# Side-chain changes in an antibody Fv against a DUF7352 protein

The target is a DUF7352 domain-containing protein from Paenibacillus.

Target sequence, which may be a single domain: MSVIYKYPVYPSLTTQTIEVPSSSKIISAVVQNGDIVVYALVPGEEASPNWNVIKRIVVVGTGWQFHADDKTRFISTVQSGSLVWHVFELTD

Starting Fv, numbered sequentially along each chain: VH: EVQLQESGPSLVKPSQTLSLTCSVTGDIIWRTRWSWIRKFPGNKLEYMGYIDSSGDTYYHPSLKSRISITRDTSKNQHYLQLSSVTTEDTATYYCANGLLAYWGEGTLVTVSA VL: DIVLTQSPATLSVTPGDSVSLSCRASQSVNIALHWYQQKSHESPRLLIKYALLLQSGIPSRFSGSGSGTDFTLSINSVETEDFGMYFCQQGLLDPPTFGGGTKLEIK

Here is the predicted structure of the unmutated complex.
Amino acid sequence: MSVIYKYPVYPSLTTQTIEVPSSSKIISAVVQNGDIVVYALVPGEEASPNWNVIKRIVVVGTGWQFHADDKTRFISTVQSGSLVWHVFELTD
Amino acid sequence: EVQLQESGPSLVKPSQTLSLTCSVTGDIIWRTRWSWIRKFPGNKLEYMGYIDSSGDTYYHPSLKSRISITRDTSKNQHYLQLSSVTTEDTATYYCANGLLAYWGEGTLVTVSA
Amino acid sequence: DIVLTQSPATLSVTPGDSVSLSCRASQSVNIALHWYQQKSHESPRLLIKYALLLQSGIPSRFSGSGSGTDFTLSINSVETEDFGMYFCQQGLLDPPTFGGGTKLEIK
């Protein structure tokens, strides 16, 4: 059985790393209680490997210059107050 | 609600290692970034470093050779170690979350012979 | 490192006055500029995040503006509990850095 975990992330040009169980997928990002969070779909414990992997996340505002390439995967655009944020995963 | 509390010795001798613990309630340390900040006499704040939910760390370049930030997710704690301290490391030390929205109460550490 | 310069260093006011505190960055930090209050013997308290977003629980008399290199914290009608230190902080690039602070004191 699968489970959903959430991970707070913050707008910045720096890459943030999160440790998730192997085979997890980042499935969405939202604003929750004033915070930007990403959600990961995690495989069930019995089917889940016993090791973790690192996911890299960057969150940028509209108009920010940042490096994007074919490994930059879009997750979601979210709004917090009057500010709009774009959440990406940097894949390998 | 997130609550943070620093603990550790208030007096450390020069050349020793300063070791502090941050205890966190209301959030799971392994799912968020946790930071250490210090405030020198004279109201100067210095961001020391962070540990990401992954366990990856970032350290201020001026401290990189002396600092270590670690965690124990089973205890909801993260730790600061600063080696080879001098009297210039006398400061109030704070732990905080990644956006610095929640701060501990702070603990004064005096480095003196 | 991105240097944040706060001015004035000290601001003496009477309760009821409206004030503005300045923070200038040595290079653009876009809107990743945050404001904190620290009263005597207390921990810093986040007031404004990302230049303009009021943190939950902070009175609406506080507001923030600016982008790039020039930022302002405004307090409309200062109250007696507002006296203390105010710091800006950039979170755009590592290392995060703080300004030198502005002391808001009673005239």
């Amino acid at each position: 059985m699968s489970v959903i975990y959430k991970y707070p992330v913050y707008p910045s040009l720096t890459t943030q790393t999160i440790e998730v169980p192997s085979s997890s997928k980042i499935i969405s990002a939202v604003v929750q209680n004033g915070d930007i969070v990403v959600y990961a779909l995690v495989p069930g414990e019995e089917a889940s490997p016993n090791w973790n992997v690192i996911k890299r996340i960057v969150v940028v505002g509209t108009g920010w210059q940042f490096h994007a390439d074919d490994k930059t995967r879009f997750i979601s655009t979210v709004q917090s107050g009057s500010l709009v944020w774009h959440v990406f995963e940097l894949t390998d | 609600e997130v609550q943070l509390q620093e603990s550790g010795p208030s007096l450390v001798k020069p050349s020793q290692t300063l070791s502090l613990t941050c205890s966190v309630t209301g959030d799971i340390i392994w799912r968020t970034r946790w930071s250490w900040i210090r405030k020198f006499p004279g109201n100067k704040l210095e961001y020391m470093g962070y540990i990401d939910s992954s366990g990856d760390t970032y350290y201020h370049p001026s401290l990189k050779s002396r600092i270590s930030i670690t965690r124990d997710t089973s205890k909801n704690q993260h730790y600061l170690q600063l080696s080879s301290v001098t009297t210039e490391d006398t400061a109030t030390y704070y732990c905080a979350n990644g956006l610095l929205a929640y701060w501990g109460e702070g603990t004064l550490v005096t480095v003196s012979a | 490192d991105i240097v944040l310069t706060q001015s004035p260093a000290t601001l003496s006011v009477t309760p009821g006055d409206s004030v503005s505190l300045s923070c200038r960055a040595s290079q653009s930090v876009n809107i990743a500029l945050h404001w904190y209050q620290q009263k005597s013997h207390e921990s810093p308290r986040l007031l404004i995040k990302y230049a303009l977003l009021l943190q939950s629980g902070i009175p609406s008399r506080f507001s923030g503006s600016g982008s790039g290199t020039d930022f302002t914290l405004s307090i409309n009608s200062v109250e007696t509990e507002d006296f203390g230190m105010y710091f800006c902080q950039q979170g755009l690039l590592d290392p995060p850095t703080f300004g030198g602070g502005t002391k808001l004191e009673i005239k």

All structures here are predicted, and every binding outcome is computed from them rather than measured.

1. Q: What does VH S54→F do in CDR-H2? A: It is predicted to weaken binding, so the starting Fv remains the parent. The serine hydrogen-bonds to target T17 and sits against T17 and I18. Phenylalanine has no hydroxyl to offer and lies against target I54 instead, while nearby VH D52 also loses its hydrogen bonds to T17. The ring may be too bulky for this close approach to a target strand.

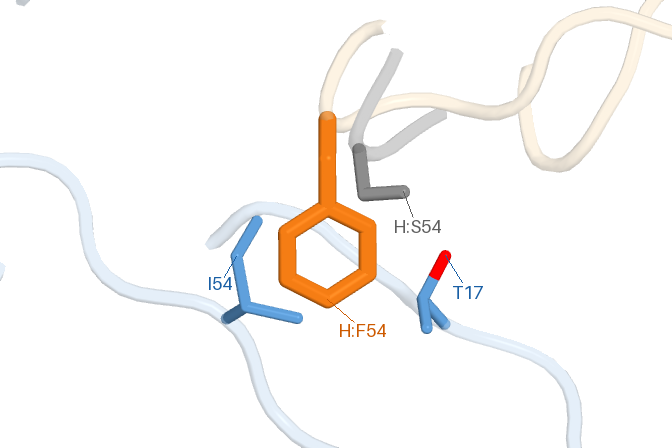
VH S54→F near target T17 and I54, with the old binder laid onto the new pose, the old side chain gray, the new one orange and target residues blue. Each close-up shows one of several predicted models, with close polar atoms joined by dashes; a bond that most other predictions lack is treated as absent in the text.

2. Q: How does VL D94→L, in CDR-L3, fare? A: Predicted binding stays about the same, and the change is not kept. Both side chains touch target T14, which suggests that this contact does not need a charge. Elsewhere, VH R33 gains hydrogen bonds to target T14 and the T15 backbone, while VH D52 loses its bonds to T17.

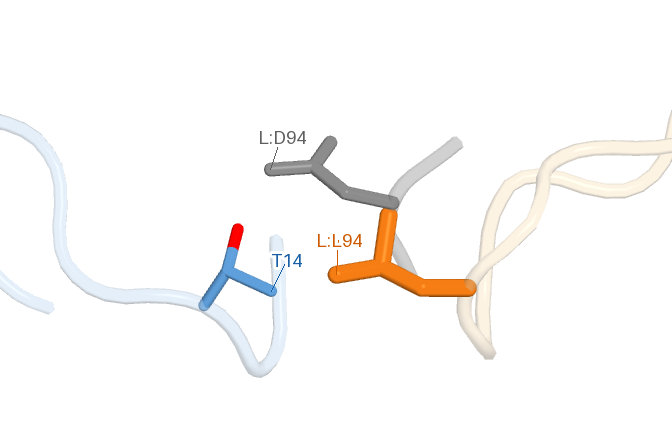
VL D94→L beside target T14.

3. Q: What if CDR-H1 gives up a positive charge through VH R33→Q? A: The design is predicted to bind much as the parent does, so arginine stays. Glutamine hydrogen-bonds to target Y10, which the arginine simply rests against. VH S53 adds hydrogen bonds to target T17 and I18 as VH D52 and S54 give up bonds to T17, possibly an even trade.

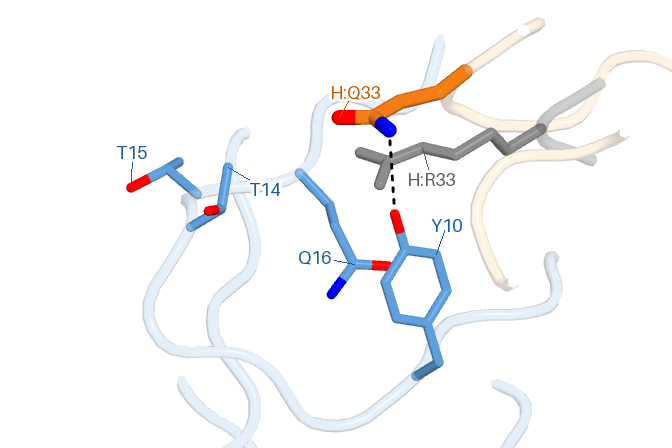
VH R33→Q with target Y10, T14, T15 and Q16.

4. Q: What comes of VH S53→Y in CDR-H2? A: Binding is predicted to weaken, and the change is dropped. The serine hydrogen-bonds to the backbone of target T17, whereas tyrosine touches and hydrogen-bonds to target E19. Meanwhile, the salt bridge between E19 and VH framework residue R71 disappears. The new contact probably fails to repay the ones it replaces.

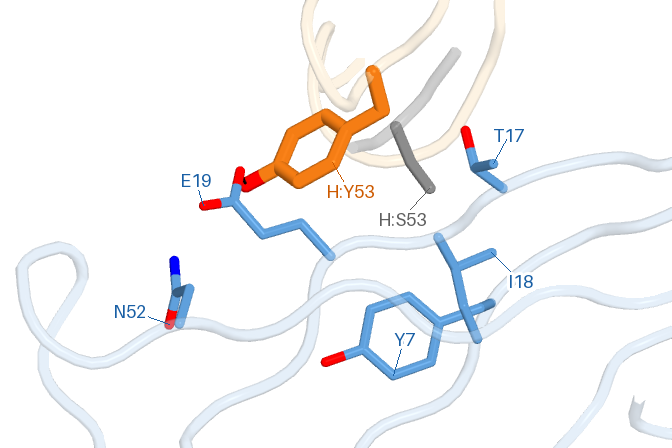
VH S53→Y among target Y7, T17, I18, E19 and N52.

5. Q: How does CDR-H1 take VH T32→Y? A: Predicted binding is essentially unchanged, and the parent stands. Threonine's hydrogen bond to target Y10 gives way to a contact between the new tyrosine and target P8. Aromatic rings often sit well against proline, so the two interactions may be of similar worth.

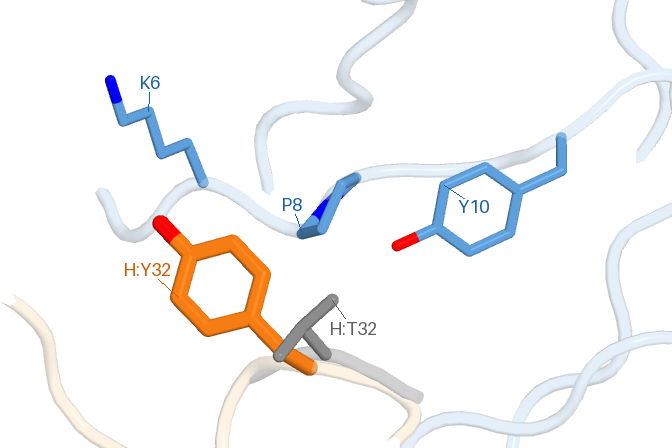
VH T32→Y with target K6, P8 and Y10.

6. Q: What happens when VL L52→W enlarges a nonpolar side chain in CDR-L2? A: The change is predicted to weaken binding, so leucine is retained. Either residue lies against target L83, and the larger ring system finds no additional partner. The contacts alone do not explain the loss.

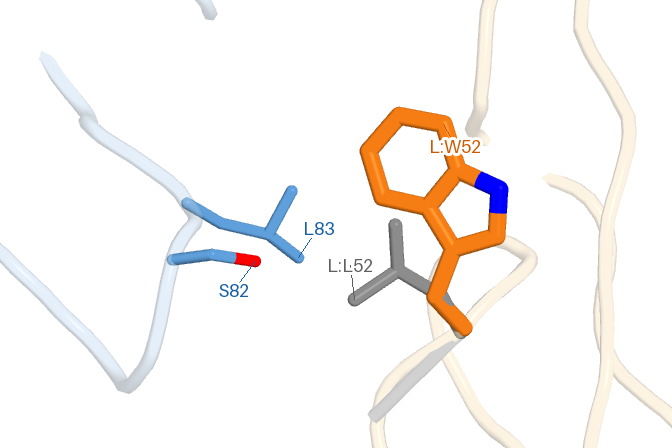
VL L52→W next to target S82 and L83.

7. Q: What is the effect of VH G98→D in CDR-H3? A: It leaves predicted binding about level and is not carried forward. Glycine only grazes target Y10, while aspartate makes fuller contact with it. VL K49 also gains a salt bridge to target D35, but VH D52 and S54 lose their hydrogen bonds to target T17.

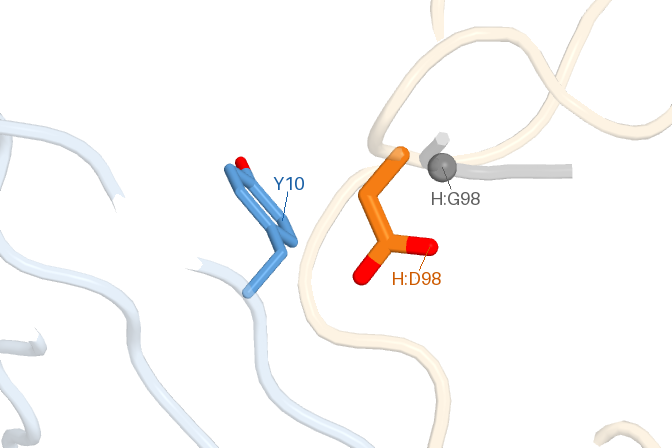
VH G98→D beside target Y10.

8. Q: How does VL Y50→N play out in CDR-L2? A: It is predicted to weaken binding sharply, and tyrosine stays. The tyrosine lies against target P11 and W85 and hydrogen-bonds to the P11 backbone. Asparagine keeps only the W85 contact. Although it can form hydrogen bonds, it is probably too short to reach P11, and it lacks the broad face of a ring.

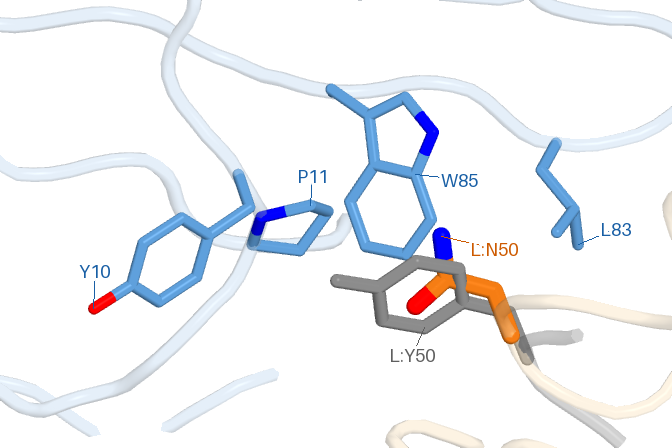
VL Y50→N with target Y10, P11, L83 and W85.

9. Q: What about VH R31→F in CDR-H1? A: This is predicted to strengthen binding, and the design becomes the parent. Arginine leans on target Y5 and Y7, yet phenylalanine has no consistent target partner. VL K49 gains the salt bridge to target D35, while VH D52 and S54 lose their hydrogen bonds to target T17. The same exchange appears in designs 7 and 8 without a gain, so the contacts leave this result unexplained.

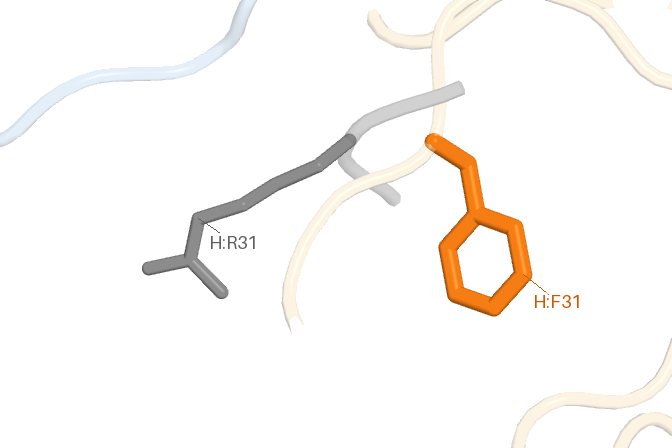
VH R31→F, with the old binder laid onto the new pose and no target residue near enough to draw.

10. Q: What does VL A32→V do in CDR-L1? A: Binding is predicted to weaken greatly, so the parent keeps alanine. Alanine just brushes target W64, whereas valine presses against it, and VL N30 gains a hydrogen bond to the same tryptophan. Added contacts do not in themselves account for a loss. One possibility is that the branched side chain crowds W64 where there is room for little more than a methyl group.

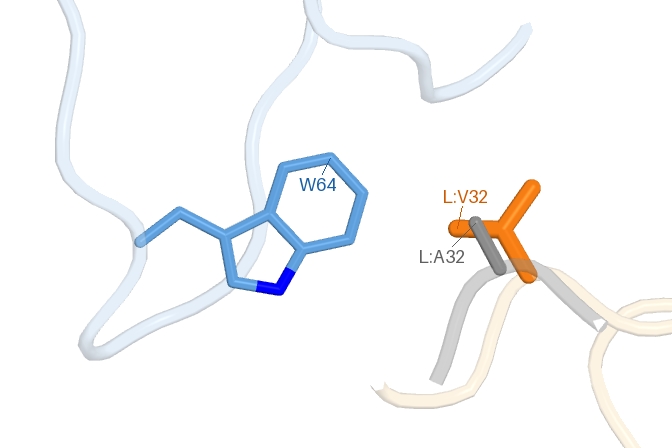
VL A32→V beside target W64.

11. Q: How does VL Y50→L fare in CDR-L2? A: It is predicted to weaken binding severely and is discarded. The variant cannot be placed on the target with confidence, so its contacts are unknown. With design 8, this suggests that neither a small polar group nor nonpolar bulk replaces tyrosine, which both covers target P11 and W85 and hydrogen-bonds to the P11 backbone.

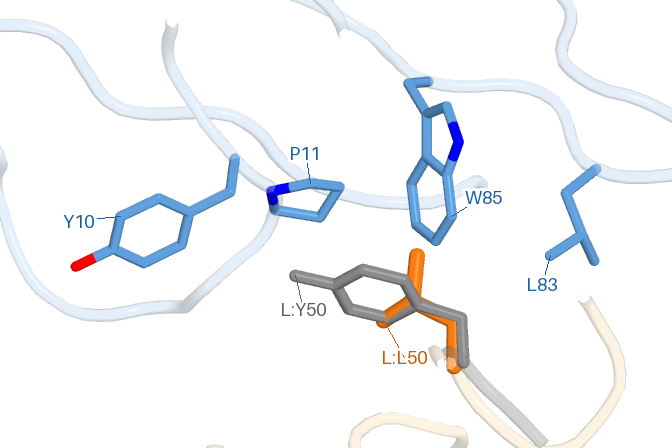
VL Y50→L laid onto the earlier design's pose, with target Y10, P11, L83 and W85.

12. Q: What follows from VH W30→I in CDR-H1? A: The change is predicted to weaken binding, and tryptophan remains. In this parent the tryptophan has no lasting contact with the target. Isoleucine touches target Y7, and VH S53 picks up target I18, so the contacts offer no clear reason for the decline.

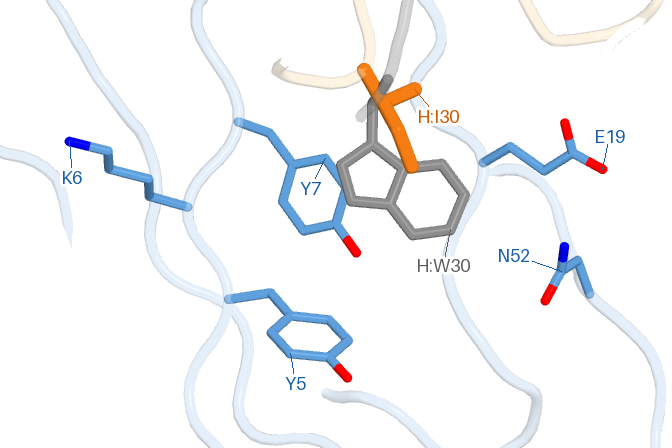
VH W30→I among target Y5, K6, Y7, E19 and N52.

13. Q: What happens when VH L99→N puts a polar side chain in CDR-H3? A: Binding is predicted to strengthen, and this design, which also carries VH F31, is the new parent. Leucine and asparagine both rest against target Y10, and no new hydrogen bond to the target appears. An amide may suit the surroundings of that tyrosine better than a purely nonpolar group, but the contacts do not establish why.

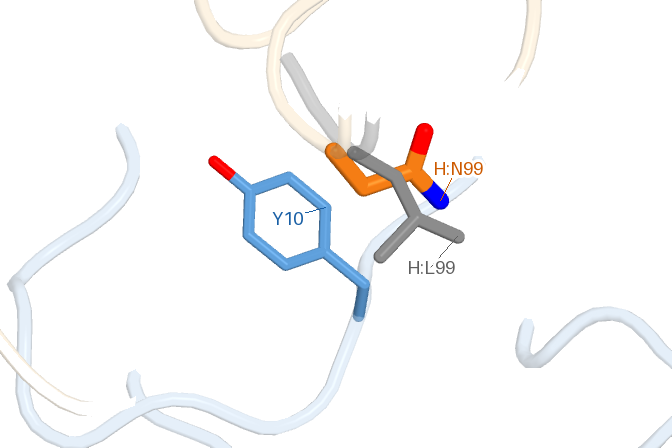
VH L99→N beside target Y10.

14. Q: How does CDR-L3 respond to VL L93→W? A: Predicted binding holds about steady, and the change is not adopted. Leucine touches target L13, while tryptophan finds no regular partner. VL G91 and L92 lose their backbone hydrogen bonds to the target's S12–L13 loop. New bonds from VH R33 to the target T15 backbone and from VL N30 to target W64 may compensate.

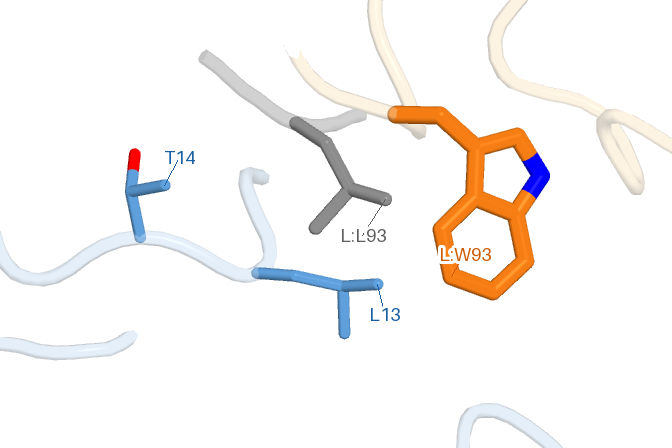
VL L93→W with target L13 and T14.

15. Q: What does the framework change VL K49→Q do? A: It makes little difference to predicted binding, so lysine stays. The lysine hydrogen-bonds to the backbone of target G34 and forms a salt bridge with D35, and glutamine does neither. VH T32 and S53 gain contact with target T17, while VH W30 leaves target P8. These shifts may offset the loss, or the salt bridge may be worth little, as is common for charge pairs exposed to water.

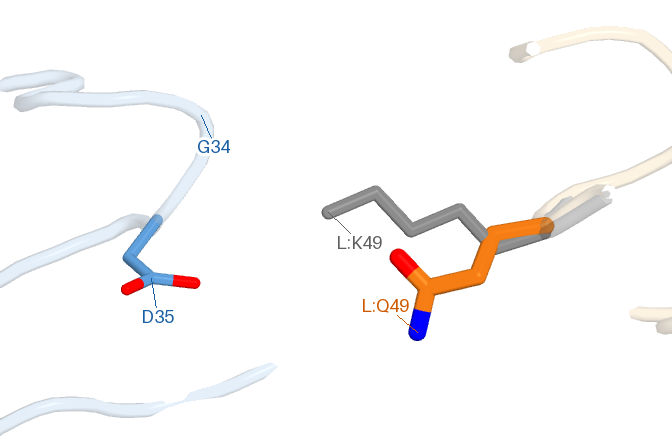
VL K49→Q near target G34 and D35.

16. Q: What comes of exchanging aromatic rings in CDR-H1 with VH W30→F? A: The swap is predicted to weaken binding and is left out. In the current parent, tryptophan sits against target P8, whereas phenylalanine only skims target K6, Y7 and P8. Since isoleucine also falls short here, the size of the indole ring may matter, either for reaching the target or for shaping the loop.

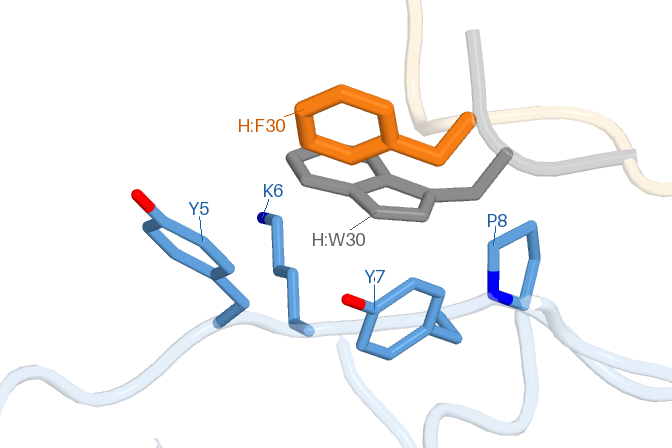
VH W30→F with target Y5, K6, Y7 and P8.

17. Q: What is the effect of VL N30→Y in CDR-L1? A: It is predicted to strengthen binding, and the change is kept. Tyrosine preserves asparagine's contact with target W64 and adds a hydrogen bond to the backbone of target Q65. Its ring probably offers the tryptophan a broader surface while carrying a hydroxyl beyond asparagine's reach.

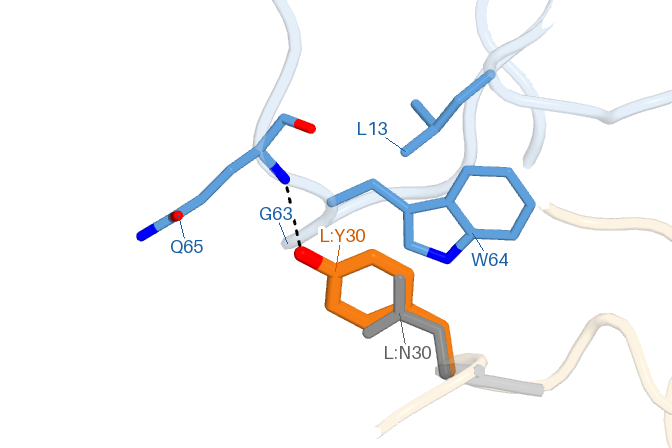
VL N30→Y with target L13, G63, W64 and Q65.

The best design overall is design 17, which combines VH R31→F/L99→N with VL N30→Y. Together these changes are predicted to strengthen binding greatly over the starting Fv, and the interface is modelled with confidence.

Final sequence: VH: EVQLQESGPSLVKPSQTLSLTCSVTGDIIWFTRWSWIRKFPGNKLEYMGYIDSSGDTYYHPSLKSRISITRDTSKNQHYLQLSSVTTEDTATYYCANGNLAYWGEGTLVTVSA VL: DIVLTQSPATLSVTPGDSVSLSCRASQSVYIALHWYQQKSHESPRLLIKYALLLQSGIPSRFSGSGSGTDFTLSINSVETEDFGMYFCQQGLLDPPTFGGGTKLEIK

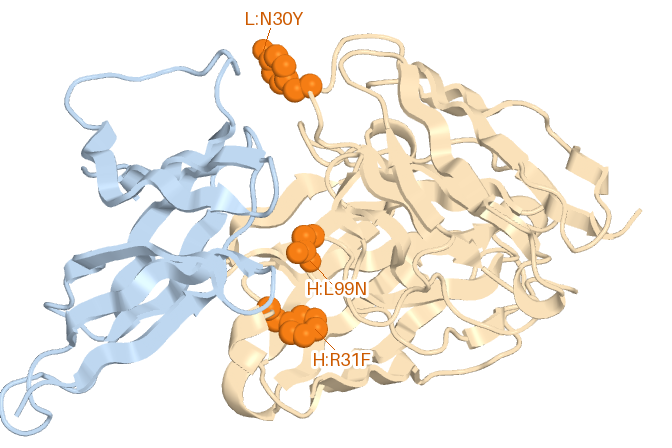
The whole final complex, with the target pale blue, the binder pale orange and the side chains that differ from the start as orange spheres.

For this target, the predictions favor a binder whose VL loops cover the target's P11–T14 loop and the nonpolar side chains of W64, L83 and W85. Tyrosine is preferred at VL 50 and VL 30, where in each case it meets a target tryptophan and hydrogen-bonds to the target backbone. Around these, aliphatic VL I31, L52 and L53 cover target L83, and VL L92 touches target L13 and W64. The backbone of VL G91 and L92 bonds to the target's S12–L13 loop. VL 49, 93 and 94 look more forgiving, as each tolerates the one replacement tried.

On VH, the predictions favor tryptophan at 30, which ends up against target P8 and D35, and asparagine over leucine at 99, beside target Y10. They also prefer phenylalanine to arginine at VH 31, though no direct contact explains it. Small serines suit VH 53 and 54, next to target T17 and I54, while the changes tried at VH 32, 33 and 98 are about neutral.

The largest predicted penalties come from replacing VL Y50 or enlarging VL A32 to valine. The predictions also argue against a smaller side chain at VH 30, aromatic rings at VH 53 or 54, and tryptophan at VL 52. The added bulk they favor most clearly in contact with the target is a ring that keeps an existing contact and also reaches a backbone hydrogen-bond partner.